Interviewer: The target is the adenylate kinase isoenzyme 6 homolog from Wallemia: MSKRNLPNILITGTPGTGKTTLSQSILESLNRASDQQNQFKHISIGDLVKQKDLHNGYNNEWQCYDVDDDKILDELESTIESGGNILDWHCSEIFPENWLDLVIVLRCDHQVLYQRLEDRGYKSEKIQENNDAEIFGECLHEALEAFPNPGQVVELQSEEIENLESNLERFTLWLDNWKSNNS

The starting binder is a nanobody, numbered sequentially along its chain: QVQLQESGGGLVQPGGSLRLSCSASGSLSSFNIVGWYRQALGKQRELVANIYNDDITKYIDSVKGRFTISRDNAKNMVYLQMNSLKPEDTAVYFCNAASFDRRYHRIIENYWGQGTQVTVSS

Computed backbone of the complex, before any changes:
Amino acid sequence: MSKRNLPNILITGTPGTGKTTLSQSILESLNRASDQQNQFKHISIGDLVKQKDLHNGYNNEWQCYDVDDDKILDELESTIESGGNILDWHCSEIFPENWLDLVIVLRCDHQVLYQRLEDRGYKSEKIQENNDAEIFGECLHEALEAFPNPGQVVELQSEEIENLESNLERFTLWLDNWKSNNS
Amino acid sequence: QVQLQESGGGLVQPGGSLRLSCSASGSLSSFNIVGWYRQALGKQRELVANIYNDDITKYIDSVKGRFTISRDNAKNMVYLQMNSLKPEDTAVYFCNAASFDRRYHRIIENYWGQGTQVTVSS
Repeated sequence: MSKRNLPNILITGTPGTGKTTLSQSILESLNRASDQQNQFKHISIGDLVKQKDLHNGYNNEWQCYDVDDDKILDELESTIESGGNILDWHCSEIFPENWLDLVIVLRCDHQVLYQRLEDRGYKSEKIQENNDAEIFGECLHEALEAFPNPGQVVELQSEEIENLESNLERFTLWLDNWKSNNS
Repeated sequence: QVQLQESGGGLVQPGGSLRLSCSASGSLSSFNIVGWYRQALGKQRELVANIYNDDITKYIDSVKGRFTISRDNAKNMVYLQMNSLKPEDTAVYFCNAASFDRRYHRIIENYWGQGTQVTVSS
């Protein structure tokens, strides 16, 4: 496919694992005001769905919106071609394999996750559903199934501030290697 | 509705081996997540290993390289081969089968067995 000057990264994981925090931290670490050629941007798919109504209404049985994957992909198609995108979403399988150079799956101990979701004000039923999904490792399995190339999926812990610092360091090393191999 | 029954637990010396079995009363192939969990006295239930319908496996770090999960869909059986057992592996072990709906990010079926005791004692 076409060669990108900057990679596309998906940060995925169960709600509450810190996807947005890592995405924003990477963005702050890498972007320089004077260098548009190396500029990254963060795309929260959850925000995009709401802002652009990328759904087919509300599902009363499951008490959630029916997110429309095709609308999401259509909205992102031209943006993906330019590279330098940090996508943040809990569902990884919707993205074509060749759109993403790296898929980061954030993991969180289920007791820590429970507390984070409670602090967000989630109802206990919704907390339990997300906590069970994390216990079962569903986001990780989804990513491994959708992105089988060795090294494309990376599992990172996201429980403590030291994890964030380590995760930023690991990402920086990955990016340096990617640029070296794709320049 | 599916019923799960574990077997193969027991008392074993440190460094020994056990093979746990879980029989299902229905088709295991209809579940995309099958696994083993354990609960030590006074502790919360924790994951040990999962096997998914595409045969990807995941293990917690403390059992990696020592435990192997496998499944036989034709016999509706799930197994956990436990080698190099340690006293900290002492727990009740539970078989689990679950289905996940990715469209709604929800668990739609979730079944547990009654458990089988594993005791590792010197």

Where does it sit?

Designer: Mainly on a largely helical stretch of the target, where F136, L140, H141 and L144 lie among glutamates. The binder's CDR3 loop also reaches target W62. All structures and binding outcomes here are computed, and none is measured.

Interviewer: The first trial makes two binder changes, D54N in CDR2 and H105N in CDR3. What happens?

Designer: Predicted affinity is lower than for the starting design, our baseline. Binder D54 hydrogen-bonds to target H141, while binder H105 rests against target P15, H90 and A133. Neutralizing the aspartate could ease repulsion from target E145, but the variant has no reliable pose to show what outweighs that.

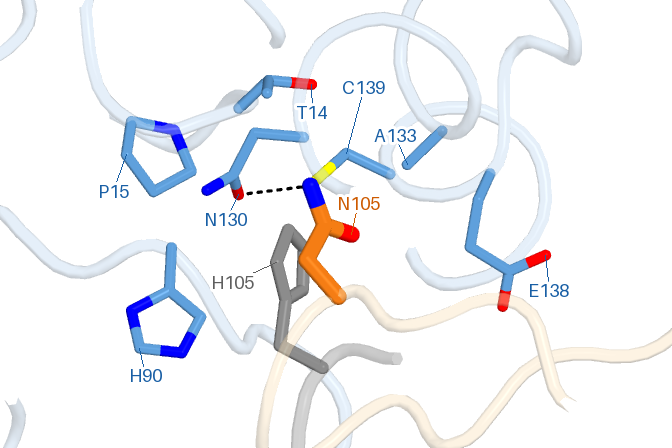
H105N near target P15, H90 and A133, with the old side chain gray, the new one orange and target residues blue. Dashes in these pictures mark polar contacts in a single prediction; the discussion ignores those that don't recur across predictions.

Interviewer: What about K58Y in CDR2 with F100H in CDR3?

Designer: Predicted affinity is much lower. Binder K58 forms a salt bridge with target E155, and binder F100 lies against target A133 and E138. Losing the charge or making the ring more polar might hurt, but the new contacts are uncertain.

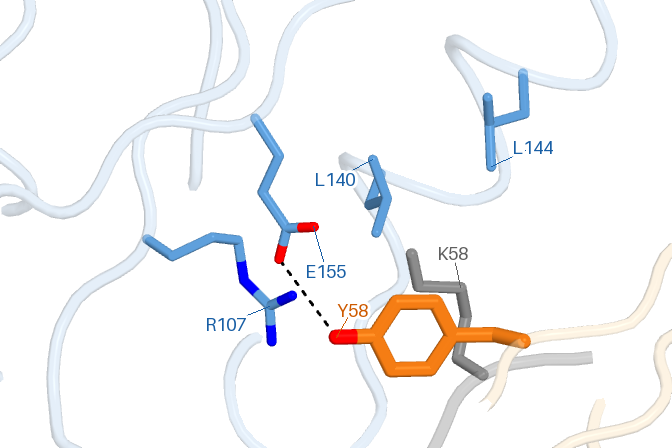
K58Y beside target L140, L144 and E155.

Interviewer: And Y52T with N53H, both in CDR2?

Designer: That pair lowers predicted affinity. Binder Y52 hydrogen-bonds to the target's F136 backbone and leans on its H141, which binder N53 only grazes. Threonine is probably too short to do the tyrosine's job, though no dependable pose confirms it.

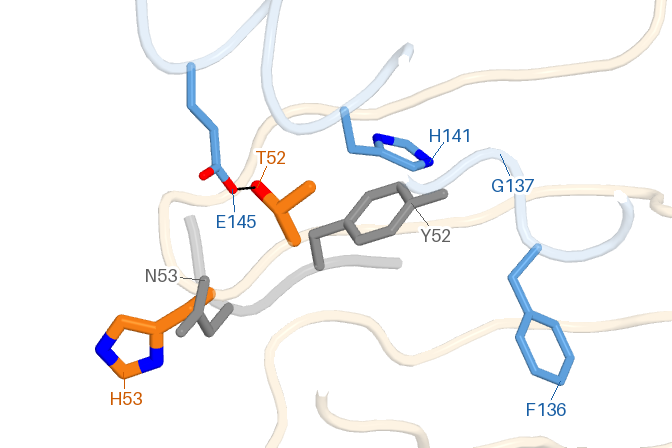
Y52T and N53H near target F136 and H141.

Interviewer: How does S29A in CDR1 fare with I107V in CDR3?

Designer: Predicted affinity is higher, so this becomes the baseline. Binder position 29 has no stable target contact before or after. The smaller valine keeps the isoleucine's contact with target F136 and also meets target D132. A better fit there is plausible, but neither change is tested alone.

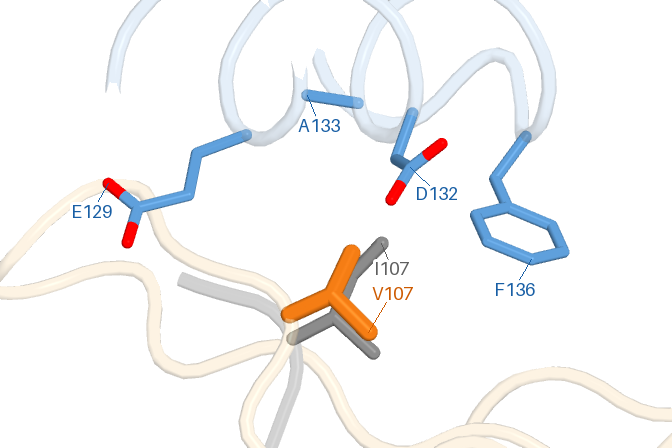
I107V beside target D132 and F136.

Interviewer: What if D54N is paired with A98P in CDR3?

Designer: The result is much lower predicted affinity. Binder A98 sits against target F136, and proline could distort the backbone there, while D54N alters a partner of target H141. The variant cannot be placed reliably, so both remain inferences.

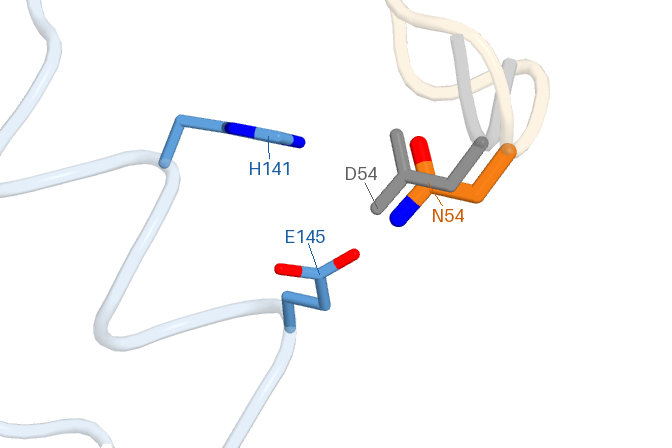
D54N near target H141 and E145, with the variant laid onto the earlier design's pose.

Interviewer: Next, I33T in CDR1 and I56V in CDR2?

Designer: Predicted affinity comes out lower. Binder T33 still touches target F136, but binder V56 loses the isoleucine's hold on target H141 and L144. Binder D54 also stops nestling against that histidine. Position 56 seems to need isoleucine's extra reach.

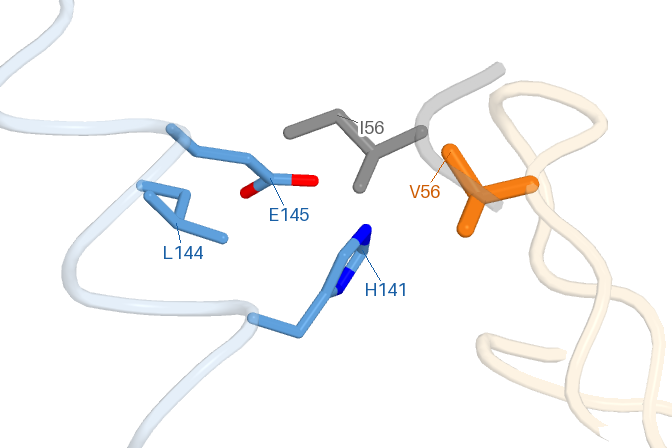
I56V beside target H141, L144 and E145.

Interviewer: What do R102P and R106V do in CDR3?

Designer: They leave predicted affinity far lower. Binder R102 forms salt bridges with target E93, E138, E142 and E145, while binder R106 pairs with target E129 and hydrogen-bonds to the target's W62 backbone. No trustworthy pose emerges, but removing positive charges from this acidic surface is a likely cost, and proline may reshape the loop.

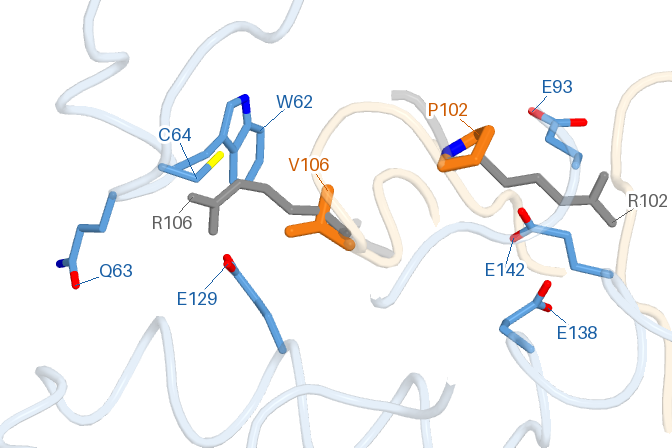
R102P and R106V among target W62, E93, E129, E138 and E142.

Interviewer: How about Y52F with D54E?

Designer: Predicted affinity is much lower. Phenylalanine lacks the hydroxyl that tyrosine offers the target's F136 backbone. Glutamate lengthens an acidic side chain already near target E145 and may upset the bond to target H141. Without a reliable pose, I cannot separate those effects.

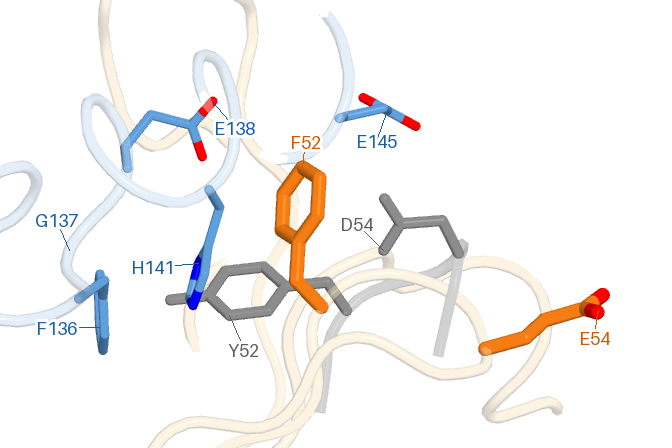
Y52F and D54E near target F136, H141 and E145.

Interviewer: And Y52W with K58Q?

Designer: Predicted affinity is about unchanged, so the baseline stays. Binder W52 gives up the bond to the target's F136 backbone and lies against its E138 and H141, while binder N50 picks up that bond. At binder position 58, glutamine loses the salt bridge to target E155 but escapes the like charge of target R107, bonding to the target's G137 backbone and touching its L140. The trades appear to cancel.

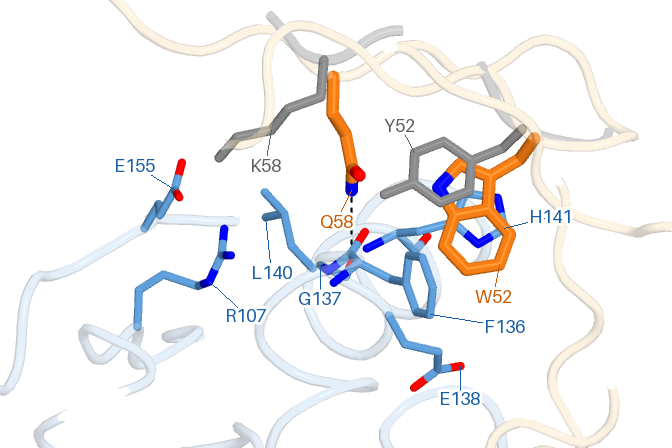
Y52W and K58Q near target G137, E138, L140 and H141.

Interviewer: What about Y52W with K58I and F100I?

Designer: Predicted affinity is much higher, and all three enter the baseline. Binder W52 again meets target E138 and H141. Binder I58 settles against target G137, L140 and H141, and binder I100 exchanges target A133 for F136 while keeping E138. The gain comes even though binder R102 loses its bridges to target E138 and E142.

Since the previous trial also has tryptophan, the difference points to one or both isoleucines, probably through better hydrophobic packing around target F136 and L140.

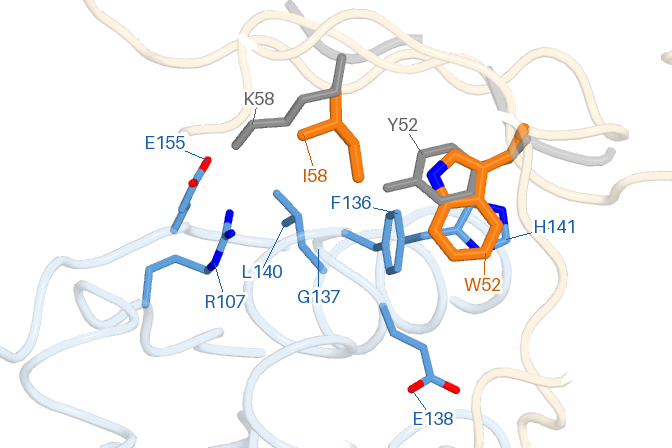
K58I and Y52W near target G137, E138, L140 and H141.

Interviewer: From there, what follows from W52R, I100V and R102Y?

Designer: A much lower predicted affinity. Binder R52 gains a salt bridge to target E145, but binder Y102 loses the arginine's bridges to target E93 and E145. Binder V100 no longer reaches target F136, and binder D54 lets go of target H141. The relocated charge apparently cannot repay those losses.

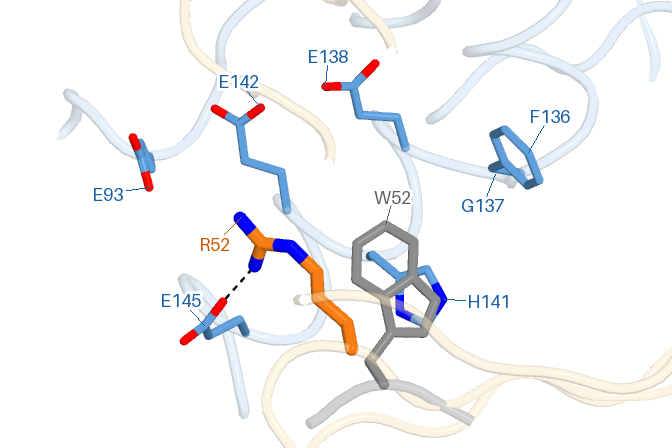
W52R near target E138, H141 and E145.

Interviewer: And N53S in CDR2 with N110A in CDR3?

Designer: Predicted affinity is lower. Binder position 53 has no lasting contact either way, and binder N110 loses only a glancing touch on target F136. The contacts do not explain this result.

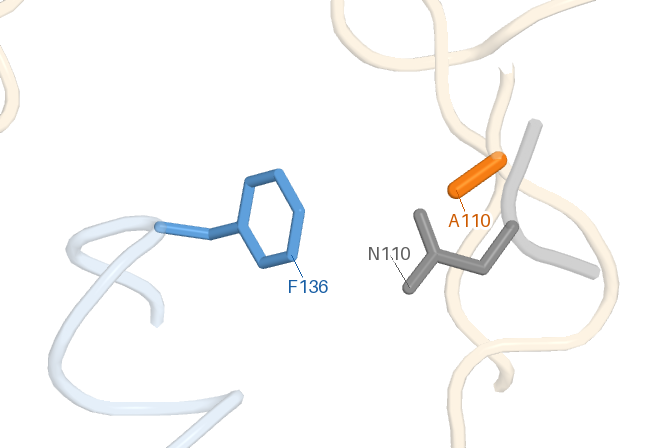
N110A near target F136.

Interviewer: What happens with N50D in CDR2 and R102F?

Designer: Predicted affinity ends up far lower, and the binder adopts a different pose. The bond from binder N50 to the target's F136 backbone is gone, as are the arginine's salt bridges. Binder D50 pairs with target R170 instead, and binder F102 just brushes target E165 and E169. Adding negative charge while removing positive charge plausibly disfavors the original acidic site.

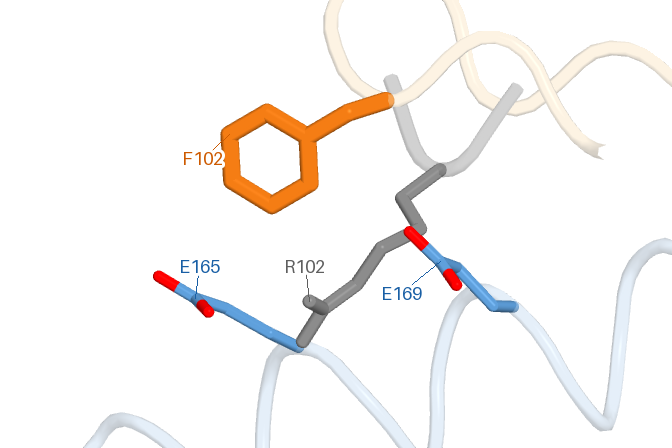
R102F near target E165 and E169, with the old binder laid onto the new pose.

Interviewer: How does W52F do with I56V?

Designer: It gives much lower predicted affinity. Binder W52 and I56 both flank target H141, with the tryptophan also reaching target E138 and the isoleucine target L144 and E145. Shrinking both probably loosens that fit, although the variant's placement is uncertain.

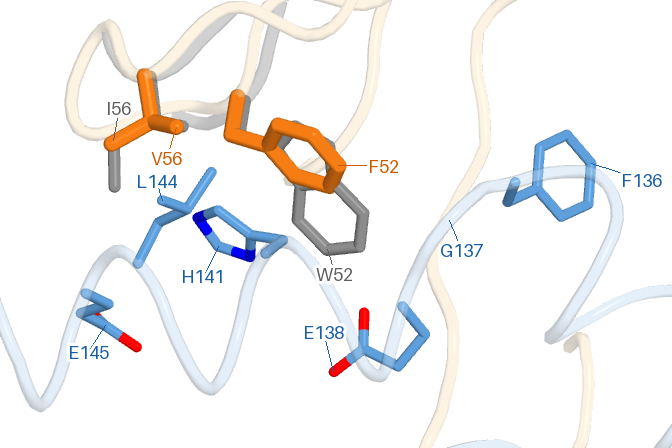
W52F and I56V around target E138, H141 and L144.

Interviewer: And I100L with R102K?

Designer: Predicted affinity holds about level, and the baseline is kept. Leucine preserves the contacts with target F136 and E138. Lysine keeps the salt bridge to target E145, though not to target E93. Both positions seem to tolerate side chains of similar size and chemistry.

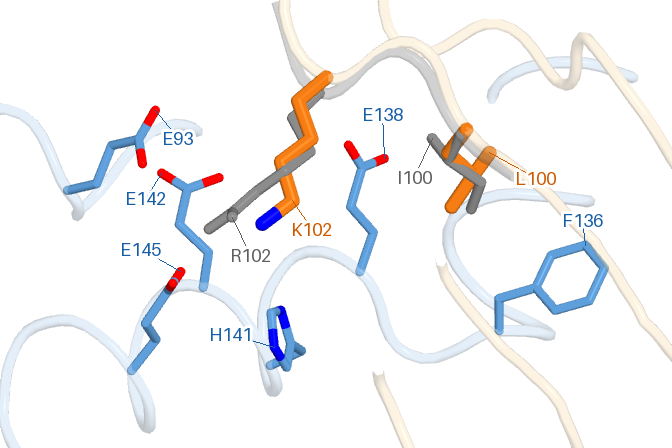
R102K and I100L near target E93, F136, E138 and E145.

Interviewer: What about I33V in CDR1 with D101N in CDR3?

Designer: Predicted affinity is higher, and both are carried forward. Binder N101 rests against target W62, whereas the aspartate has no stable contact. Binder V33 withdraws from target F136, while binder W52 now reaches it. Removing a negative charge near an acidic target may also help, but neither change can take sole credit.

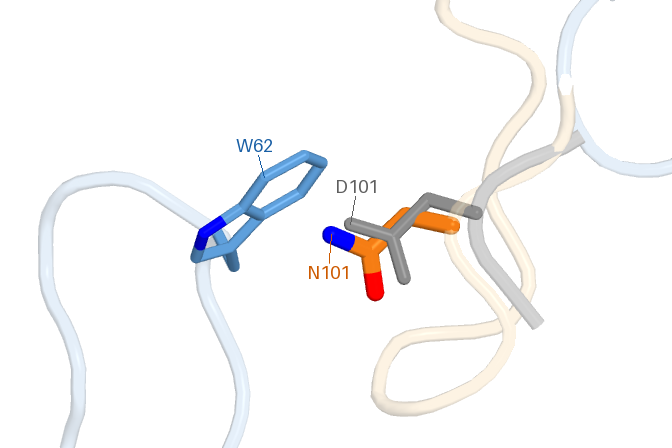
D101N beside target W62.

Interviewer: And I100V with Y104L, both in CDR3?

Designer: Together they lower predicted affinity. Valine again falls short of target F136. Leucine still touches target W62 but cannot make the tyrosine's hydrogen bonds to target N59 and D66. Binder H105 also loses its bond to target E138, and new contacts from binder R102 apparently do not compensate.

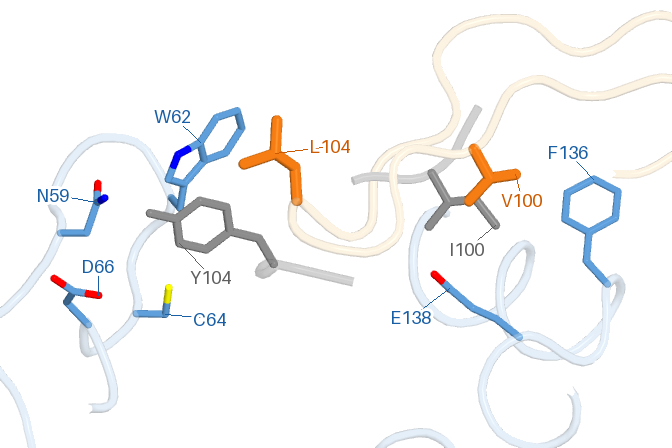
Y104L and I100V near target N59, W62, D66 and F136.

Interviewer: Which design comes out best overall?

Designer: The one carrying S29A, I33V, Y52W, K58I, F100I, D101N and I107V, with much higher predicted affinity than the start: QVQLQESGGGLVQPGGSLRLSCSASGSLASFNVVGWYRQALGKQRELVANIWNDDITIYIDSVKGRFTISRDNAKNMVYLQMNSLKPEDTAVYFCNAASINRRYHRVIENYWGQGTQVTVSS

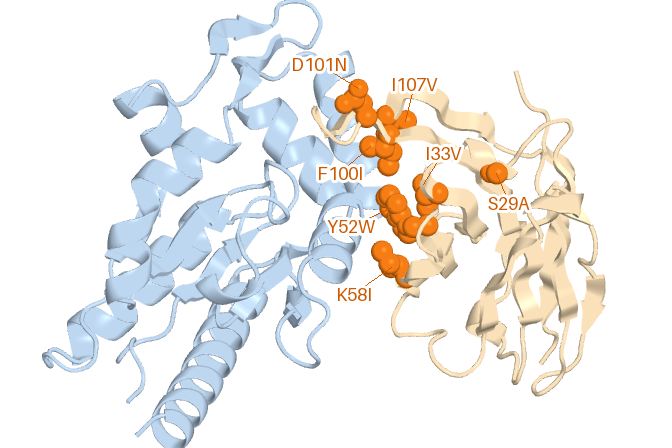
The final complex, with the target pale blue, the binder pale orange and side chains that differ from the start as orange spheres.

Interviewer: So what does this target want from a binder?

Designer: The predictions favor enclosing target F136, here with binder Y37, W52, N96, A98, I100 and V107, while binder N50 bonds to its backbone. Isoleucine or leucine suits position 100. Along the target's L140, H141 and L144, they favor isoleucines at binder positions 56 and 58, with tryptophan at 52 and a hydrogen-bonding aspartate at 54 beside the histidine.

Around that core, they favor positive charges facing the target's glutamates: arginine or lysine at binder position 102, and arginine at 106. Near target W62, they favor a neutral asparagine at binder position 101 and a tyrosine at 104 that can bond to target N59 and D66.

They disfavor designs that shorten binder position 56 or 100 to valine, put proline at 98 or 102, remove the charge at 102, or add an acid at 50. Each of those changes comes with others, so its individual cost remains an inference.